Reading the edits to a minibinder against acetolactate synthase

The target is acetolactate synthase from Roseobacteraceae, or possibly one domain of it: MLALTSPALAVDVPSGQPVELQEVLVDNLGTETWLRFRFIAPRIAREWGEIGFADAEPDMVHLCETLALPYIAEYGLKGEVIVISLADRATEFGVADPDATQFFEAYRPVDNTCIWEGL

The starting design is a helical minibinder of 76 residues: SELEELQKQYDRIYDKFQSIKDRLPKHIVKKLEKKFKDIQDALDKGKESEVESIKKKLKKLKQLLLGAIENMSNNQ

Predicted complex (target, then binder):
Amino acid sequence: MLALTSPALAVDVPSGQPVELQEVLVDNLGTETWLRFRFIAPRIAREWGEIGFADAEPDMVHLCETLALPYIAEYGLKGEVIVISLADRATEFGVADPDATQFFEAYRPVDNTCIWEGL
Amino acid sequence: SELEELQKQYDRIYDKFQSIKDRLPKHIVKKLEKKFKDIQDALDKGKESEVESIKKKLKKLKQLLLGAIENMSNNQ
Repeated sequence: MLALTSPALAVDVPSGQPVELQEVLVDNLGTETWLRFRFIAPRIAREWGEIGFADAEPDMVHLCETLALPYIAEYGLKGEVIVISLADRATEFGVADPDATQFFEAYRPVDNTCIWEGL
Repeated sequence: SELEELQKQYDRIYDKFQSIKDRLPKHIVKKLEKKFKDIQDALDKGKESEVESIKKKLKKLKQLLLGAIENMSNNQ
């Protein structure tokens, strides 16, 4: 597992919610490499947040196309699948946090687009 | 057709699930298998009127699977 830490980046998304990049992970799964872009999005919190999964779906594809794809090109990352995750707080990868709200999507990059086609 | 495309998407998600299901808790595997069966049954009926329902079910299933994979730490 390779973890790439970058400076916090405030990113504009369709819903208008605040989103900040927490970390980028290169996750080698044997047959495929998954590039995990993990974000913090406080407003998806279950107790007081106003952003549900349906509202966040356009945000996640937007993050994939406008942040992940350029990041991959800039740093020369290699991977078949881009995973976008949103969490209402900073979380440790691979450690379950029952208090955290998280949303996930996976895309395959095609040119300058992120395609939802399963895995 | 849209149903053929949905079947391809289902197959990719199902194959990934099969490849990692031994690393998941048995109760999660059983829950996911039931959801996979429900979606495949709908695809087998081949009704164009069910396309949007099947899309929604696939989206929810994929999100659940991705969360299960992240929470297991088995690929570290």

The site spreads over the target's strands and neighbouring loops and helices. It offers aromatic side chains (W34, F53, F93, F104 and W116) among acidic ones (D27, E32, E57, E105 and E117), and the binder meets it with its first and third helices. Every structure and outcome here is predicted by computation, and none is measured. Each mutant is compared with its parent, the best design up to that point.

Would G67K/N71I, in the third helix, hurt the binder's grip on the target? No, it is predicted to improve it. G67 only grazes the target's F104, whereas lysine rests against it, as suits a side chain with a long hydrocarbon stem. N71 sits against the target's A96, while isoleucine just brushes G94 and A96. The binder's Q63 also gains packing and a backbone hydrogen bond with target F104, although E70 loses its salt bridges to target R36 and R38. This mutant cannot divide the credit between its edits, and both are carried forward.

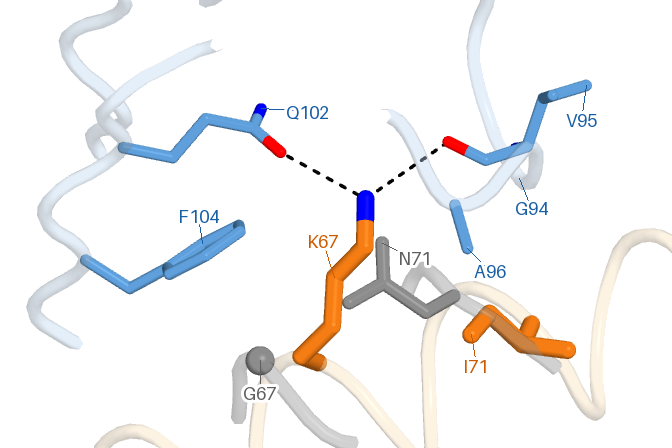
G67K/N71I is shown with old side chains in gray, new ones in orange, and target residues including G94, A96 and F104 in blue. Dashes in these pictures mark polar contacts in a single prediction; the text follows the consensus of the predictions, so the two can differ.

Is it true that K16V would impair recognition of the target? True, predicted recognition is impaired. From the first helix, K16 forms a salt bridge with the target's E32 and lies against W34 and L119. Valine, short and uncharged, keeps only L119. The lost charge pair and aromatic contact probably explain the decline, and the lysine stays.

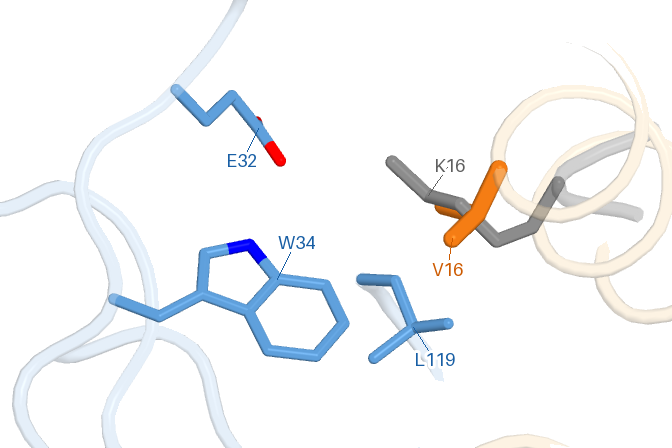
K16V is shown with the target's E32, W34 and L119.

Does I71R improve binding to the target? No, it makes predicted binding worse. Arginine settles against the target's A96, which isoleucine only skims, but the binder's R12 loses a salt bridge to target E117, and its K59 and Q63 lose packing on target F53 and F104. A closer contact at one spot need not make a better interface, and the edit is dropped.

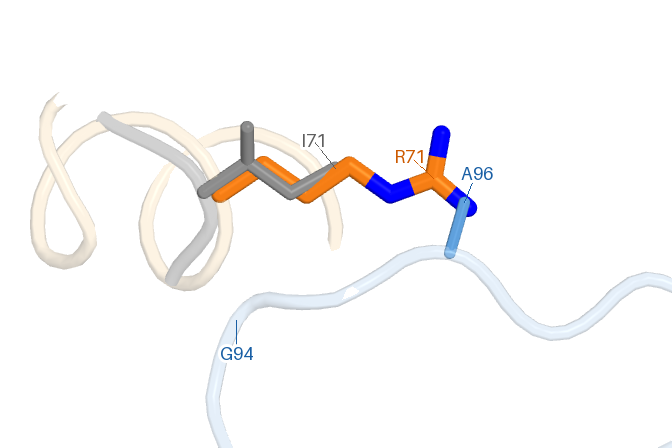
I71R is shown beside the target's G94 and A96.

Would I71T loosen the binder's hold? Yes, it is expected to weaken binding. Threonine is branched like isoleucine but smaller and polar. It keeps only a faint touch on the target's G94, and the binder's K59 again leaves target F53. Position 71 may prefer a hydrophobic side chain, though its sparse contacts do not show why. Isoleucine stays.

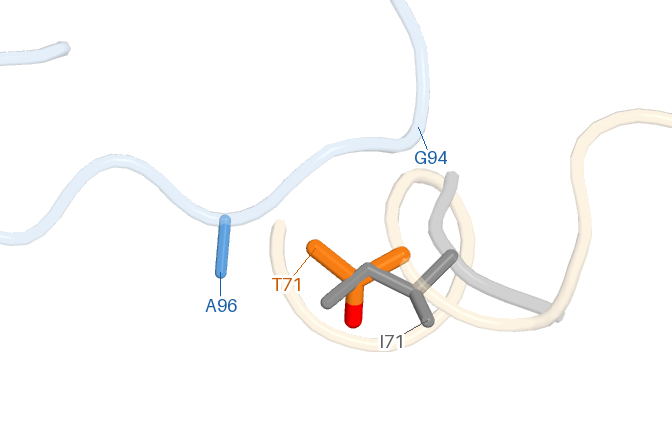
I71T is shown beside the target's G94 and A96.

Suppose we say that Q63N would impair recognition. Is that true? No, predicted recognition stays about steady. This third-helix glutamine lies against the target's F53 and F104 and hydrogen bonds to the F104 backbone. Asparagine, the same amide on a shorter stem, gives up F53 but keeps both interactions with F104. With no clear gain, the parent is unchanged.

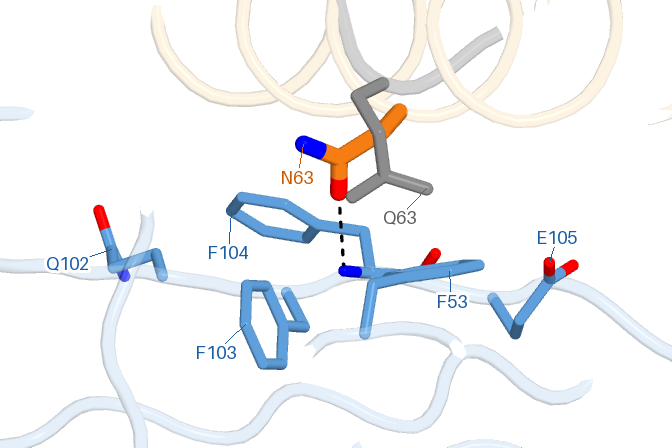
Q63N is shown with the target's F53 and Q102 through E105.

Does L66I improve binding? Yes, according to the prediction. In the third helix, leucine rests on the target's W34, F104, E105 and A106, and isoleucine keeps all but W34. The contacts do not explain the gain. Isoleucine is similarly hydrophobic but branches closer to the backbone, a shape that may fit these strands better. This mutant becomes the parent.

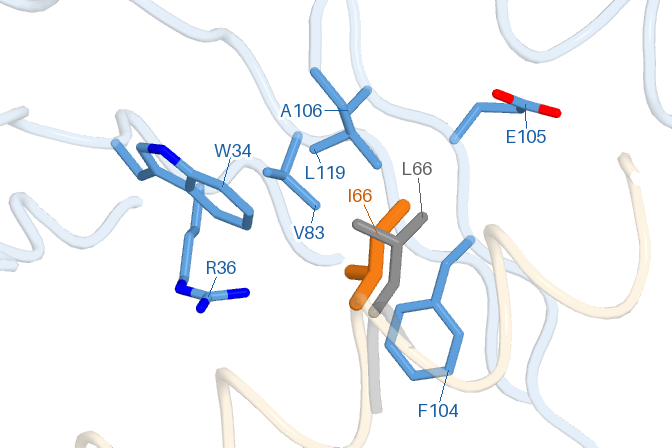
L66I is shown among target residues including W34, F104, E105 and A106.

Would K62W/Q63L hurt the binder's grip? Yes, modelled binding weakens sharply. In the third helix, K62 forms a salt bridge with the target's E105 and hydrogen bonds to the backbone at A106 and W116. Tryptophan lies against target W34, A106, E117 and G118 but makes none of those bonds. Leucine at 63 still touches target F104, without the backbone bond or the F53 contact. Trading polar bonds for bulk is a plausible cause, but neither edit can be blamed alone, and neither is kept.

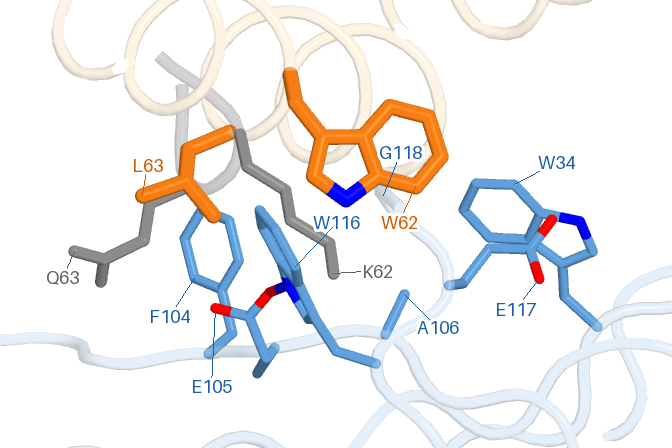
K62W/Q63L is shown with target residues including W34, F104, E105 and A106.

Is it true that I71N, restoring the starting residue, would impair recognition? True, and the predicted loss is large. Both side chains merely graze the target's G94, so direct contact offers little explanation. Elsewhere, the binder's Q63 loses packing on target F104, and K67 loses a hydrogen bond to the backbone of target V95. The reversal shows that isoleucine matters on its own in this parent, and it stays.

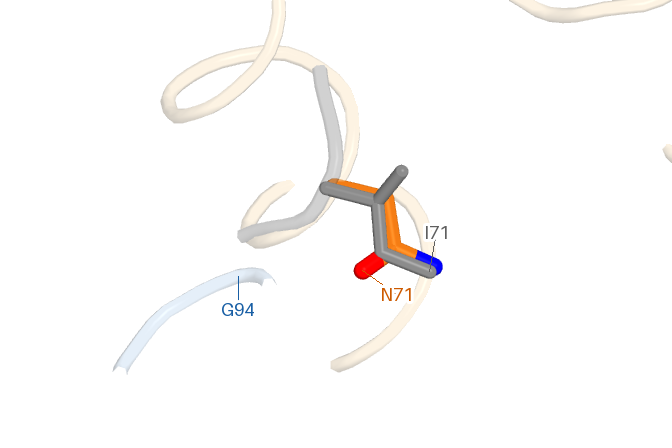
I71N is shown next to the target's G94.

Does Q63N improve binding now that the parent carries I66? No, it makes computed binding worse. Asparagine again keeps the target's F104 and gives up F53, but this time the binder's I66 also leaves target A106, and R12 loses its salt bridge to target E117. An edit tolerated in one parent can apparently be costly in another. Glutamine is retained.

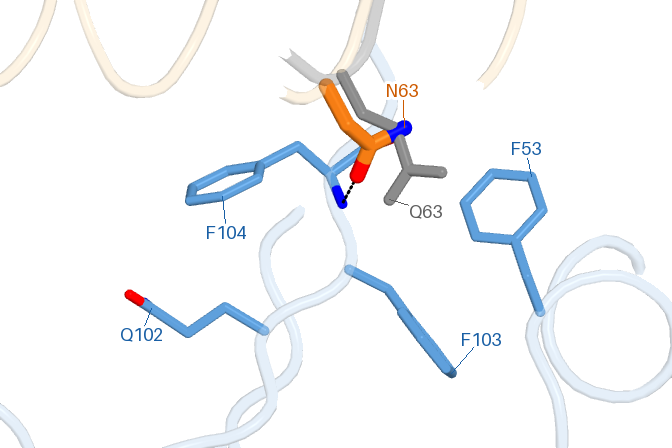
Q63N is shown with the target's F53, Q102, F103 and F104.

Would E70Q hurt the binder's hold on the target? Yes, predicted binding is far weaker. This third-helix glutamate lies against the target's F93 and G94 and hydrogen bonds to the G94 backbone. Glutamine is nearly the same size but neutral, and the mutant cannot be placed reliably on the target, so there are no new contacts to read. The carboxylate, a strong hydrogen bond acceptor, may be what suits this loop. E70 stays.

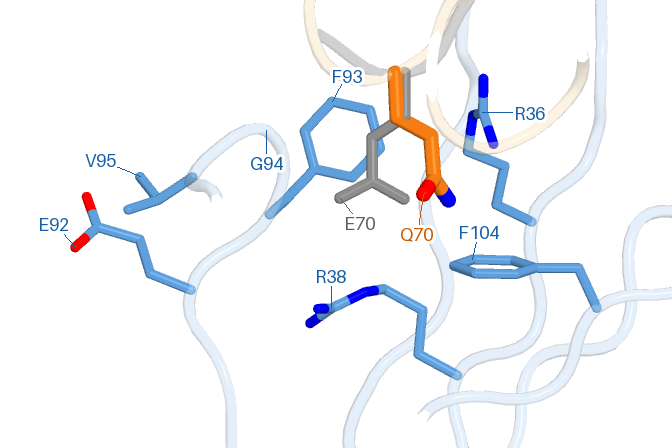
E70Q is overlaid on the parent's pose, near the target's R36, R38, F93 and G94.

Take the claim that K62Y/S73E would impair recognition. Does it hold? It does, with a steep predicted decline. Tyrosine keeps a hydrogen bond to the backbone of the target's A106 but cannot form the salt bridge with E105. Near the end of the third helix, S73 hydrogen bonds to the target's D27, whereas glutamate touches L29 and brings a negative charge close to that aspartate. Lost attraction and added repulsion could both contribute, and both edits are dropped.

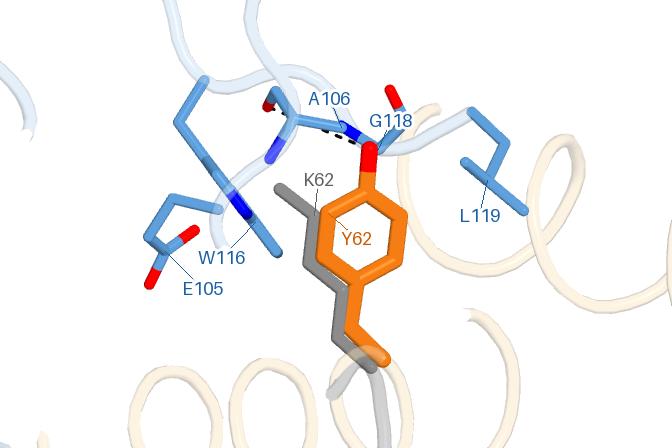
K62Y is shown with the target's E105, A106, W116, G118 and L119.

Does S73Y improve binding? No, it makes modelled binding much worse. The ring leans on the target's L29, but serine's hydrogen bond to D27 is gone, as is the bond from the binder's K67 to target V95. A small hydrogen bond donor seems to suit this spot better than a bulky side chain, and serine remains.

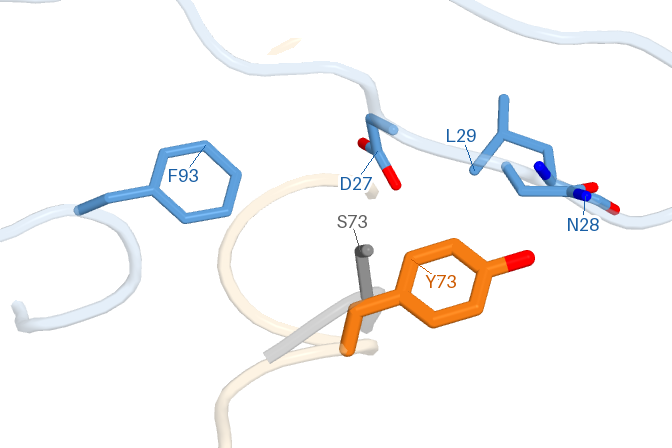
S73Y is shown with the target's D27, N28, L29 and F93.

Would R12Y/I71V weaken the binder's grip? Yes, severely in the prediction. In the first helix, tyrosine still lies against the target's E117 but replaces arginine's salt bridge with a hydrogen bond. Valine at 71 has no lasting contact with the target, where isoleucine brushes G94. As with I71N, the binder's Q63 loses packing on target F104 and K67 loses its bond to target V95. Either edit could be responsible, and the parent stands.

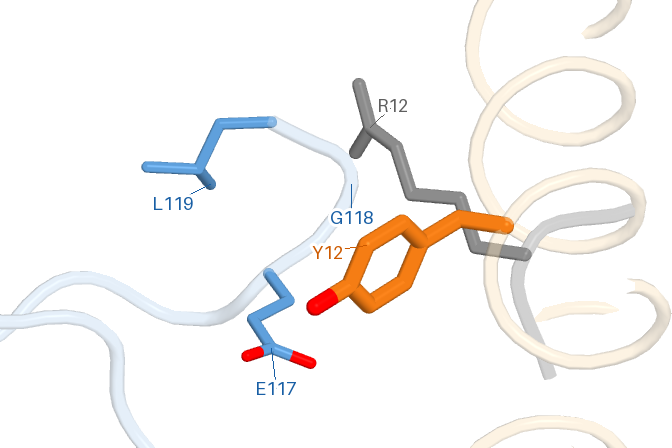
R12Y is shown with the target's E117, G118 and L119.

Is it true that N74G would impair recognition? Not true; predicted recognition improves. At the end of the third helix, asparagine rests on the target's G94, while glycine only skims F93 and G94. Farther off, the binder's R23 gains a hydrogen bond to the backbone of target L29, and K62 gains packing and a backbone bond with target G118. Removing a side chain may let the binder seat itself more comfortably. The edit joins the parent.

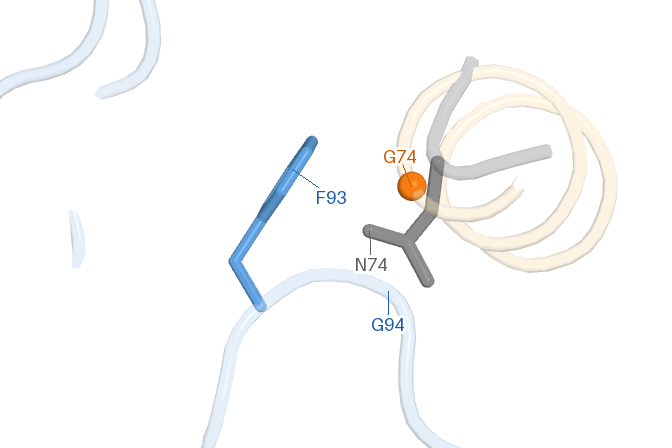
N74G is shown beside the target's F93 and G94.

Does E70R improve binding to the target? No, expected binding is far worse. Arginine reverses the charge and adds length where glutamate meets the target's F93 and G94, and the prediction finds no dependable placement for the binder. Together with E70Q, this suggests that the negative charge matters, perhaps because the target's R36 and R38 are nearby, although the parent forms no salt bridge to them. Glutamate is kept.

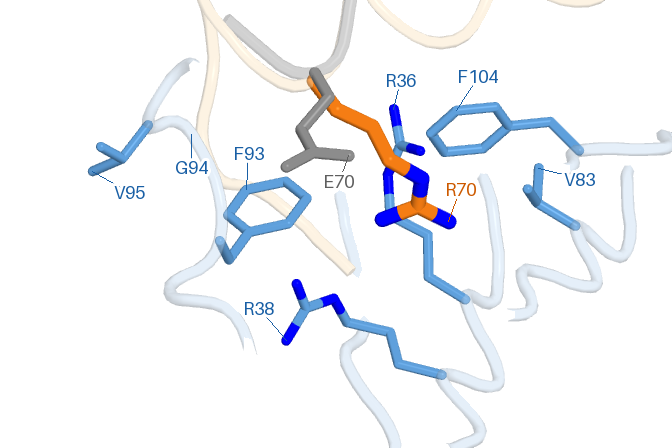
E70R is overlaid on the parent's pose, near the target's R36, R38, F93 and G94.

Would K62G/K67Y hurt the binder's grip? No, binding is predicted to hold roughly steady. Glycine gives up K62's salt bridge and backbone bonds, leaving a light touch on the target's L119. Tyrosine at 67 stays against target F104 and exchanges hydrogen bonds with V95 and Q102 for one to the D97 backbone. The binder's Q9, I13 and K55 gain contacts with target E117, L119 and W116, respectively. These changes may offset the loss of K62, but the pair is not carried forward.

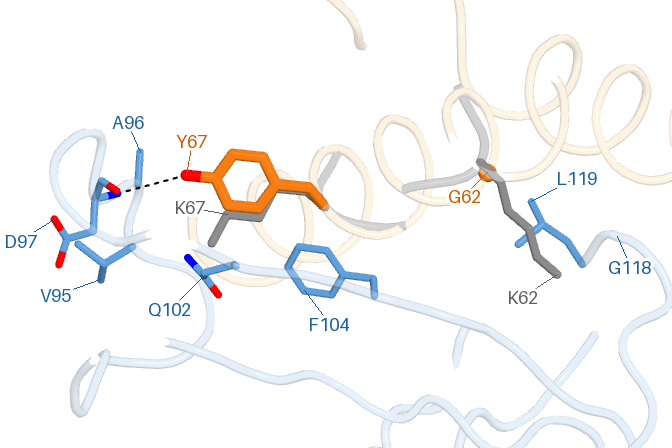
K62G/K67Y is shown with target residues including V95, D97, F104 and L119.

Is it true that K62N would impair recognition? True, predicted recognition falls steeply. Asparagine only brushes the target's E105, W116, G118 and L119, with none of lysine's bonds, and the binder's I66 shifts to target L119 from W34, which it touches in this parent. The lost bonds probably matter, yet glycine loses them too in a roughly neutral mutant. K67Y may compensate there, or glycine may allow a rearrangement that asparagine does not. Lysine stays.

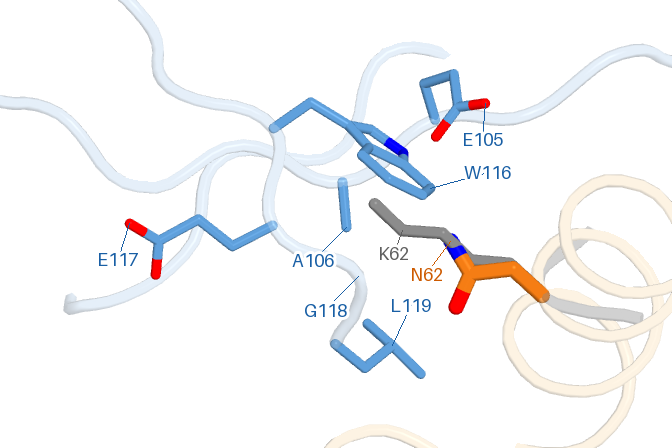
K62N is shown with target residues including E105, W116, G118 and L119.

The best design carries L66I/G67K/N71I/N74G and is predicted to be far better than the start, with a confidently modelled interface: SELEELQKQYDRIYDKFQSIKDRLPKHIVKKLEKKFKDIQDALDKGKESEVESIKKKLKKLKQLLIKAIEIMSGNQ

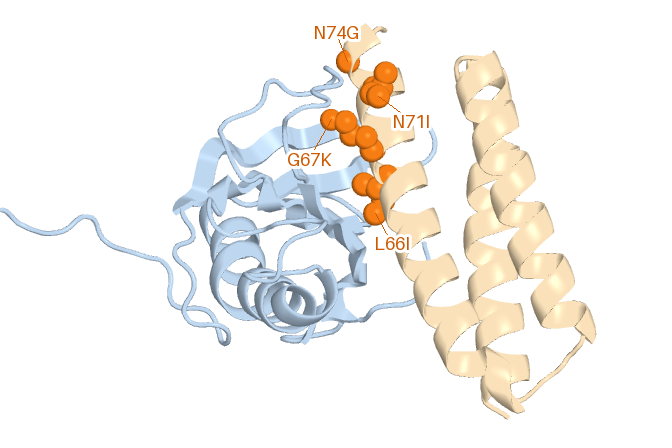
The final complex is shown with the target in pale blue, the binder in pale orange, and side chains that differ from the start as orange spheres.

Against this target, the predictions favor a third helix that combines hydrophobic packing with well-placed polar bonds. At its centre, isoleucine at 66 covers the target's W34 and F104. Beside it, glutamine at 63 is long enough to reach target F53 while bonding to the F104 backbone, and lysine at 67 both packs and hydrogen bonds, though its separate contribution is untested. Toward the helix end, the favored residues are glutamate at 70 against the target's F93 and G94, isoleucine at 71 despite its slight contact, a small donor at 73 for target D27, and glycine at 74.

Around that core, the predictions favor long, positive side chains facing the target's acids, most clearly K16 with target E32 and K62 with target E105. The binder's R12 and K59 form similar pairs with target E117 and E57, but neither is tested alone. The changes to avoid are neutralizing or reversing the charge at 70, putting a polar residue at 71, placing a bulky one at 73, and shortening the lysine at 16 or 62 with nothing to make up for the lost contacts.